A minibinder against the damage-inducible protein DinB

A tryptophan near the end of the chain marked one edge of our site on DinB, a damage-inducible protein from the FCB group. The rest of the site was mostly helical, with small alanines set among acidic side chains. Every structure here, and every effect of a substitution, was computed rather than measured.

The target sequence was: MTLADRYRRWFEFEQDAHARVLASLDTVSLKNRDEQAFLESVELYAHMMSARLFWLYRFGVTELGPKGLFPTGVSLEELEDVAADTHATWADYLDRLDQAELDRIFEYKSEEGEVYSNSVEDILTQLFHHSAYHRGQIASRLKSLGGTPEPTDFVFWARTQVG

The starting binder, 87 residues long, was: SARRRRRKRRLAFRLRVLLYRRLRQPASAPVDTSDLEAAFDRMTPETVSAVMEALIQYGKRAKVLTPEGEAALRSFAPDLIEFVREN

This is the structural model for those sequences.
Amino acid sequence: MTLADRYRRWFEFEQDAHARVLASLDTVSLKNRDEQAFLESVELYAHMMSARLFWLYRFGVTELGPKGLFPTGVSLEELEDVAADTHATWADYLDRLDQAELDRIFEYKSEEGEVYSNSVEDILTQLFHHSAYHRGQIASRLKSLGGTPEPTDFVFWARTQVG
Amino acid sequence: SARRRRRKRRLAFRLRVLLYRRLRQPASAPVDTSDLEAAFDRMTPETVSAVMEALIQYGKRAKVLTPEGEAALRSFAPDLIEFVREN
Repeated sequence: MTLADRYRRWFEFEQDAHARVLASLDTVSLKNRDEQAFLESVELYAHMMSARLFWLYRFGVTELGPKGLFPTGVSLEELEDVAADTHATWADYLDRLDQAELDRIFEYKSEEGEVYSNSVEDILTQLFHHSAYHRGQIASRLKSLGGTPEPTDFVFWARTQVG
Repeated sequence: SARRRRRKRRLAFRLRVLLYRRLRQPASAPVDTSDLEAAFDRMTPETVSAVMEALIQYGKRAKVLTPEGEAALRSFAPDLIEFVREN
């Protein structure tokens, strides 16, 4: 089991988790979908996809980045399409992931113009934690609207029933 | 090919969403779509179209298919039809 296999496995979990969260948006009744908490849940989901698309663009995998990191006004149909595209493109990149790519140092500028660097490995680790953080924010908001978000704990995905 | 592999990945993600959205039970176990994907490898566009329309009409007649469920199936069907076109 290589380190690259670890990140591929984590991404398999995330595809499942992100699909569950997207479906969980539908558990909020139509009358509550104009509420600020619902709009924020859609925006947070879109933000998770934009962050992943932004890194694909920075890695040179795609020719165009997202229009912005915090898109607004995204329909549920559009959100599902963007999510499907984002996950398919990440899967293609991760299929080719090896130790040399994990060790690659990637430089970027902050909004304030400061130059930073990270290994690709740290960026993949960041994306894993970043998505978990936002899934929690979405779940809390959906619950506040009478929705029934599915749990997306890693251990529930990874466990095997014995007996 | 790389293009077919990408289409299959998109389809798998959309299938997970469909299952969790409309067909789910309260469950902690992840959905494994491999058997369904393998079955799709053996289908034709005509078969997919016929089965999908029949399921939609049956579900509506039996009052077990919501408008949202119908929309989800109709949104999924073109991706599946395009995938099986290469069979």

The binder laid its arginine-rich first helix across the site, and the following loop reached the target's W157. Each variant was compared with the best design so far, the template. Substitutions were always in the binder, and the contact partners named are the target's.

We began with R10I/F13Q/R14I. R10 had formed salt bridges with D81 and D85, R14 had one with E80, and F13 lay against H18, A19, A83, A84 and H87. Our model estimated that the trio diminished binding. No reliable pose emerged, perhaps because two charges and an aromatic ring left at once.

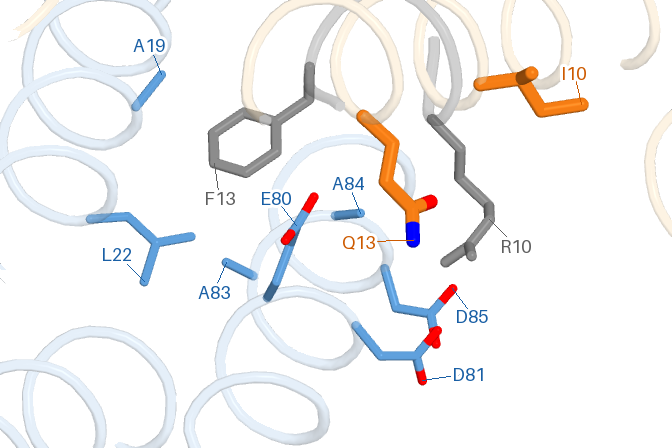
F13Q and R10I overlaid on the earlier pose near A19, A84 and D85, with old side chains gray, new ones orange and target residues blue. Each close-up shows one of several predicted models, with close polar atoms joined by dashes; some don't hold up in repeat predictions, and the text doesn't count them.

R16M replaced an arginine that only grazed D16 and A19. With it, predicted binding went down. The binder could not be placed confidently; methionine may have been too nonpolar beside the target's aspartate.

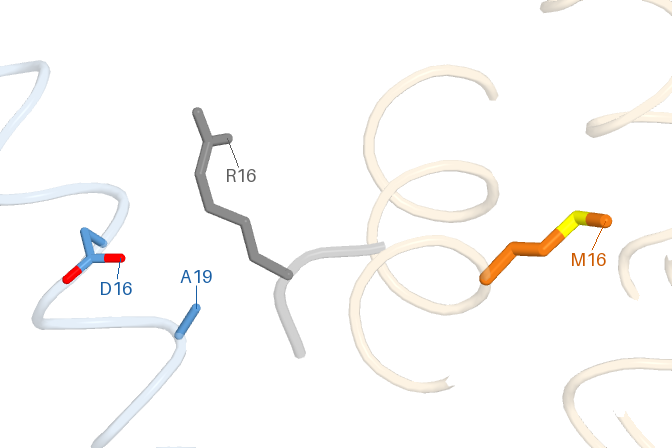
R16M overlaid on the earlier pose beside D16 and A19.

F13V shrank the ring lying between the target's helices. In the prediction, it left complex formation about the same. Valine reached only A84 and H87, and the contacts did not explain why that cost so little.

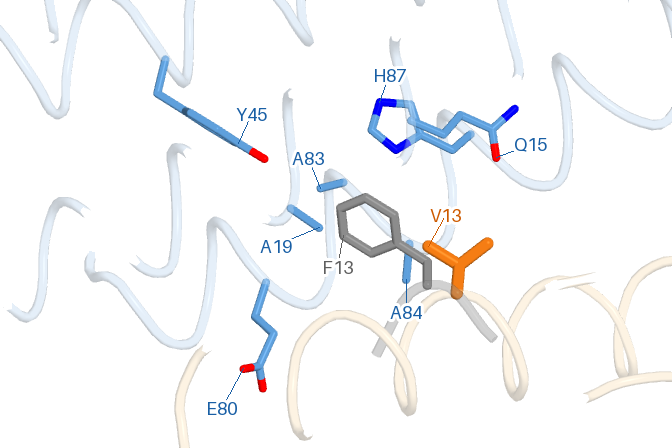
F13V with A19, A83, A84 and H87.

R16Q returned to the arginine skirting D16 and A19. Predicted affinity was far higher than the template's. Glutamine hydrogen-bonded to D16 and rested on A19, while the binder's T33 gained a hydrogen bond to Q15 and its R14 lost E80. A shorter, neutral, polar side chain apparently fitted better, and this became the template.

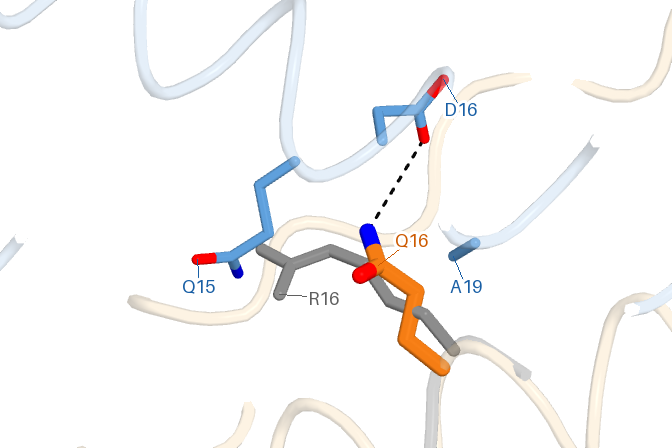
R16Q with Q15, D16 and A19.

D32F changed a loop aspartate with no steady partner. It strengthened modelled binding and was kept. The new ring packed against W157, and the binder's S34 backbone gained a hydrogen bond to E12. Covering the tryptophan probably helped, as may removing a negative charge near an acidic surface.

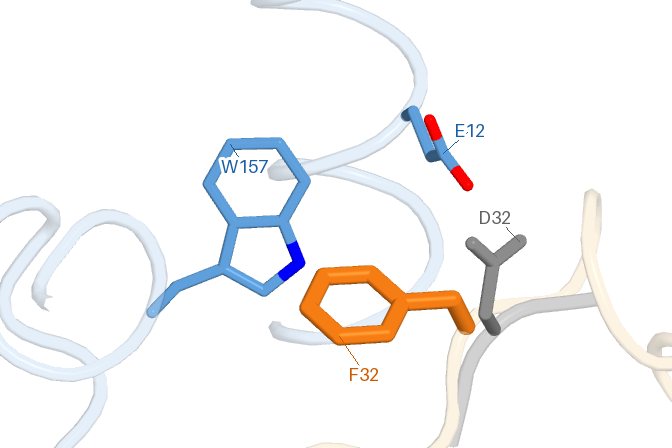
D32F with E12 and W157.

In S28G/T33A, the serine had just brushed R159, and the threonine had hydrogen-bonded to Q15. The computed outcome was positive for binding, and both were carried forward. G28 and A33 made backbone hydrogen bonds to R20 and E12, respectively, and the binder's Q16 picked up Q15. Smaller side chains may have let the backbone approach, though neither was tested alone.

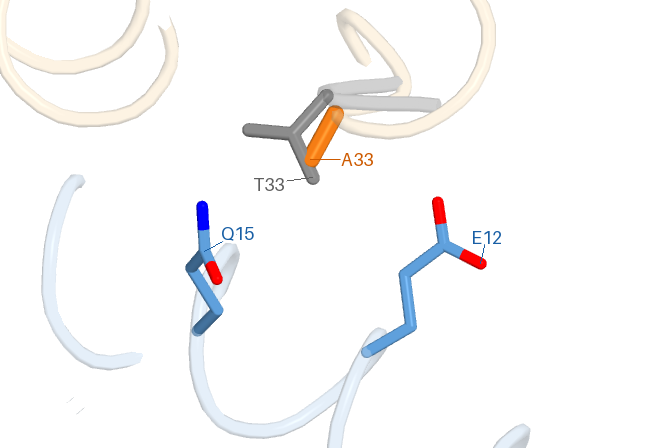
T33A with E12 and Q15.

Next came R9V/R14N/Q25I. R9 had lain on A88 and A91 and paired with D92 and D95, R14 now scarcely reached E80, and Q25 had no regular partner. Our model estimated that the set boosted binding, making it the template. V9 packed against H87, A88 and A91, N14 hydrogen-bonded to E80, and the I25 backbone bonded to R20. The binder's R5 took over D95. Valine plausibly suited the alanine patch, but the credit could not be divided.

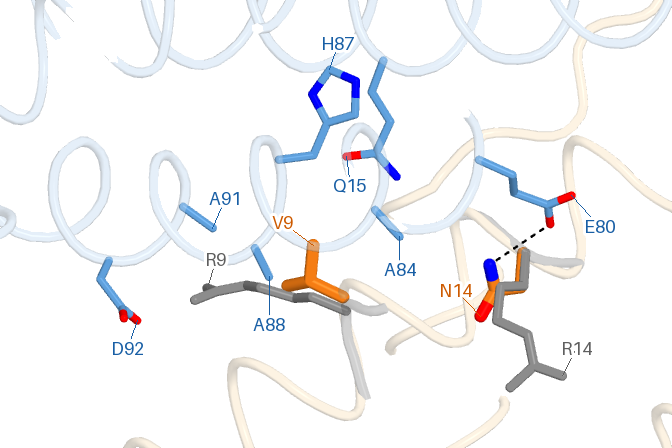
R9V and R14N with E80, H87, A88 and A91.

A12H/F13W/V17H enlarged three side chains. A12 had skimmed Q15, F13 sat among Q15, H18, A19, L22, A83, A84 and H87, and V17 touched A19, L22 and E80. Predicted binding fell sharply. No dependable pose remained, which suggested crowding, although no single substitution could be blamed.

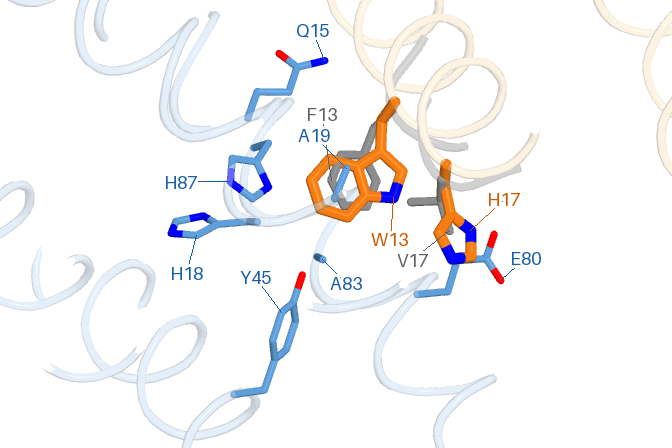
F13W and V17H with Q15, A19, E80 and H87.

In V9A/R22Q/G28A, the valine had covered H87, A88 and A91, the arginine had no steady contact, and the glycine lightly touched F156 and R159. The prediction was that these disfavored complex formation. A9 retained only A88, Q22 found no partner, and A28 grazed R159. Thinner packing at position 9 was one possible cause.

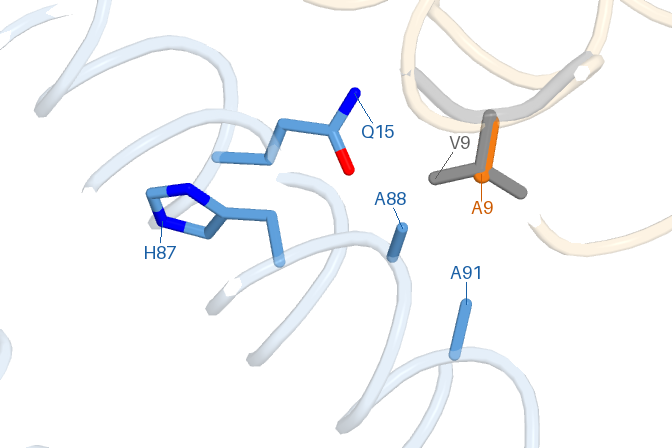
V9A with H87, A88 and A91.

P30F replaced a loop proline resting on W157. Modelled affinity was lower than the template's. Phenylalanine touched more of the target, reaching D16, R20, F156 and W157, but the binder's R21 lost its salt bridge to E80. Proline's rigidity may have mattered more than extra contact.

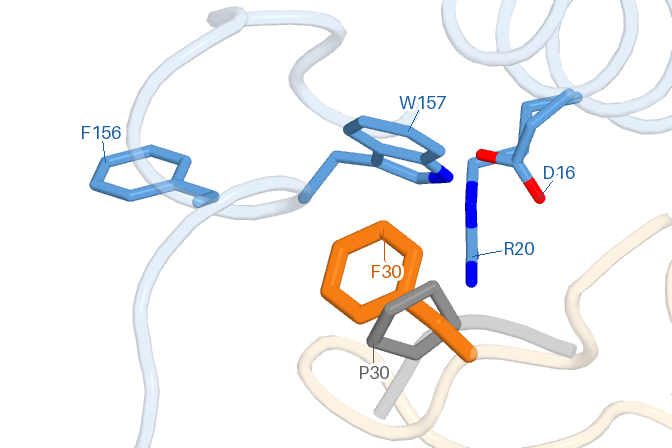
P30F with D16, R20, F156 and W157.

A33D altered the alanine whose backbone bonded to E12. It greatly weakened predicted binding. Aspartate made no lasting contact, and the binder also lost the F32 packing on W157 and the S34 bonds to E12. Repulsion from that glutamate probably displaced the segment.

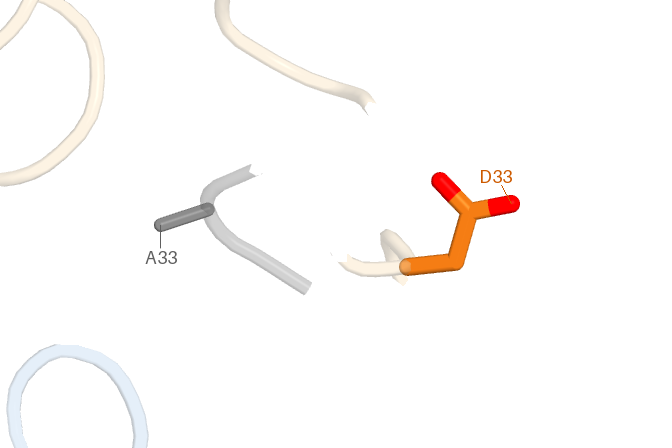
A33D, with the old binder overlaid on the new pose and no target residue near enough to draw.

P30D revisited the proline on W157. The computed outcome was negative for binding. Aspartate still touched W157 and formed a salt bridge with R20, but it sat near the like charge of D16, and the binder's Y20 lost its hydrogen bond to R20. Repulsion may have contributed, though both replacements pointed to a role for proline itself.

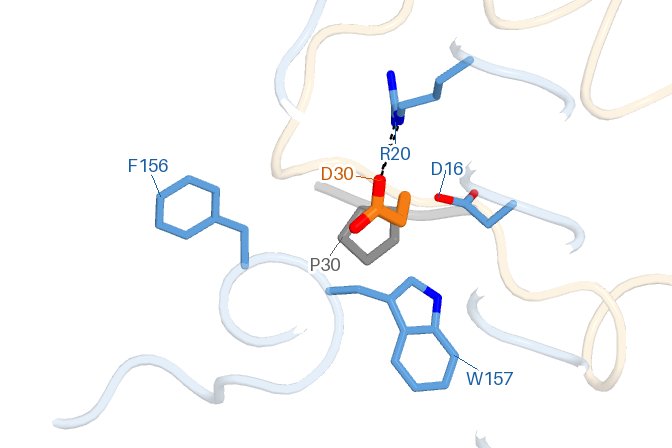
P30D with D16, R20, F156 and W157.

In R21K/S34G, the arginine had packed against A23 and D26 and paired with D26 and E80, while the serine bonded to E12 through side chain and backbone. Our model estimated little change in binding, so the template stood. Lysine kept the packing and the E80 salt bridge, and glycine kept the backbone bond, which apparently sufficed.

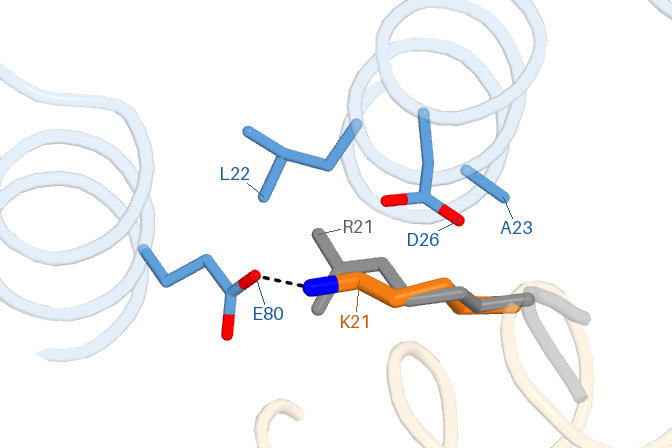
R21K with L22, A23, D26 and E80.

F13L swapped the ring spanning both target helices for a branched side chain. Predicted binding dropped steeply. Leucine touched only Q15, A84 and H87, and the binder's R6 and R10 slipped off A88. Lost packing was an incomplete explanation, since the smaller valine had been tolerated in the starting design; the ring may have mattered more in this template.

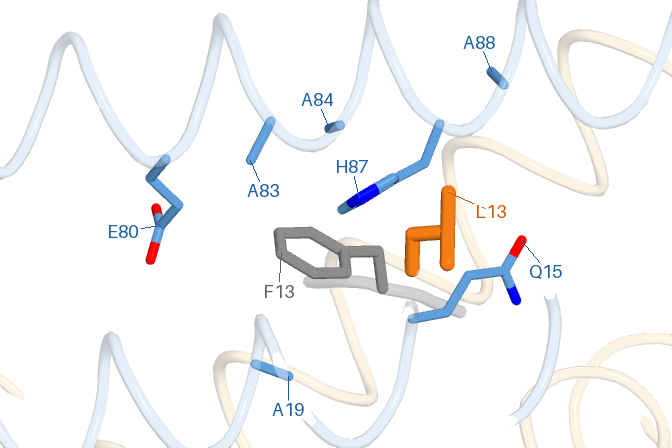
F13L with Q15, A19, A84 and H87.

R10E reversed the charge of a residue that lay across A84, D85 and A88 and formed a salt bridge with D85. It was predicted to disfavor complex formation strongly. No confident placement was found, probably because glutamate would face that aspartate.

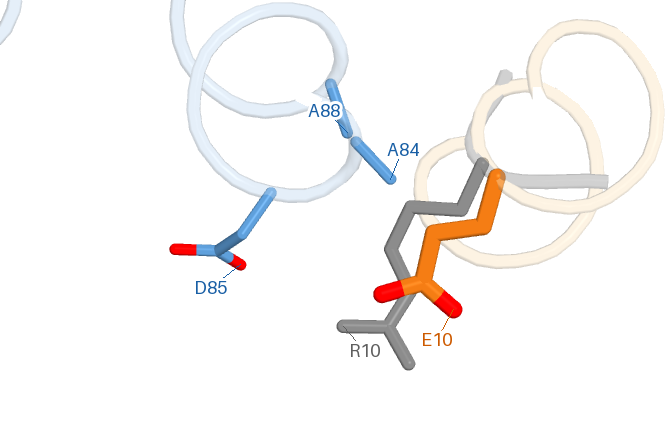
R10E overlaid on the earlier pose near A84, D85 and A88.

Y20Q replaced a tyrosine that hydrogen-bonded to the target's D16 and R20 and packed against both and A19. Computed affinity was far below the template's. Glutamine kept only the packing on R20, seemingly lacking the ring's reach and flat surface.

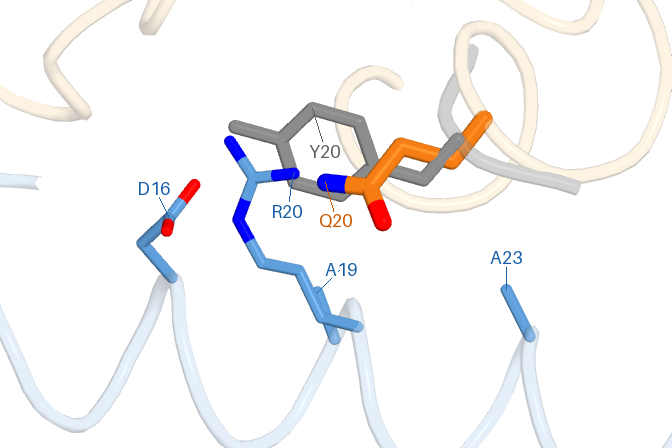
Y20Q with D16, A19, R20 and A23.

Q16L replaced the glutamine that hydrogen-bonded to Q15. It markedly weakened modelled binding. As with methionine, no trustworthy pose resulted, suggesting that this position needed a polar side chain.

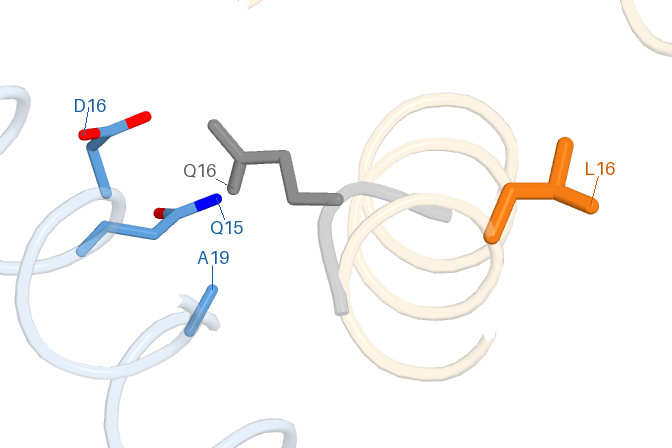
Q16L overlaid on the earlier pose near Q15, D16 and A19.

The best design therefore carried R9V/R14N/R16Q/Q25I/S28G/D32F/T33A. It had a confidently modelled interface and was predicted to bind far better than the starting binder.

Its sequence was: SARRRRRKVRLAFNLQVLLYRRLRIPAGAPVFASDLEAAFDRMTPETVSAVMEALIQYGKRAKVLTPEGEAALRSFAPDLIEFVREN

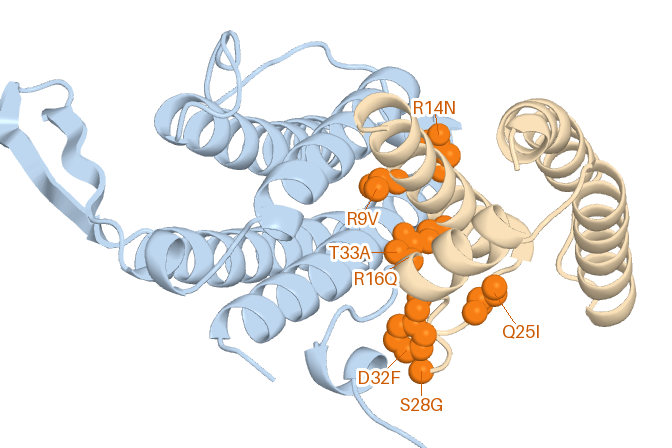
The final complex, with the target pale blue, the binder pale orange and side chains that differ from the start as orange spheres.

So what did this target want? Along the binder's first helix, the predictions favored phenylalanine at 13 between the target's helices, a neutral polar glutamine at 16 beside Q15 and D16, tyrosine at 20 across D16 and R20, and a positive charge at 10 facing D85. Valines at 9 and 17 covered nonpolar patches, with less direct evidence, and either arginine or lysine served at 21, near E80.

Beyond that helix, they favored proline at 30 and phenylalanine at 32 against W157, with small residues at 28 and 33 and backbone hydrogen bonds to R20 and E12. They argued against acidic side chains at 10, 30 and 33, nonpolar ones at 16, leucine at 13, and enlarging 12, 13 and 17 together.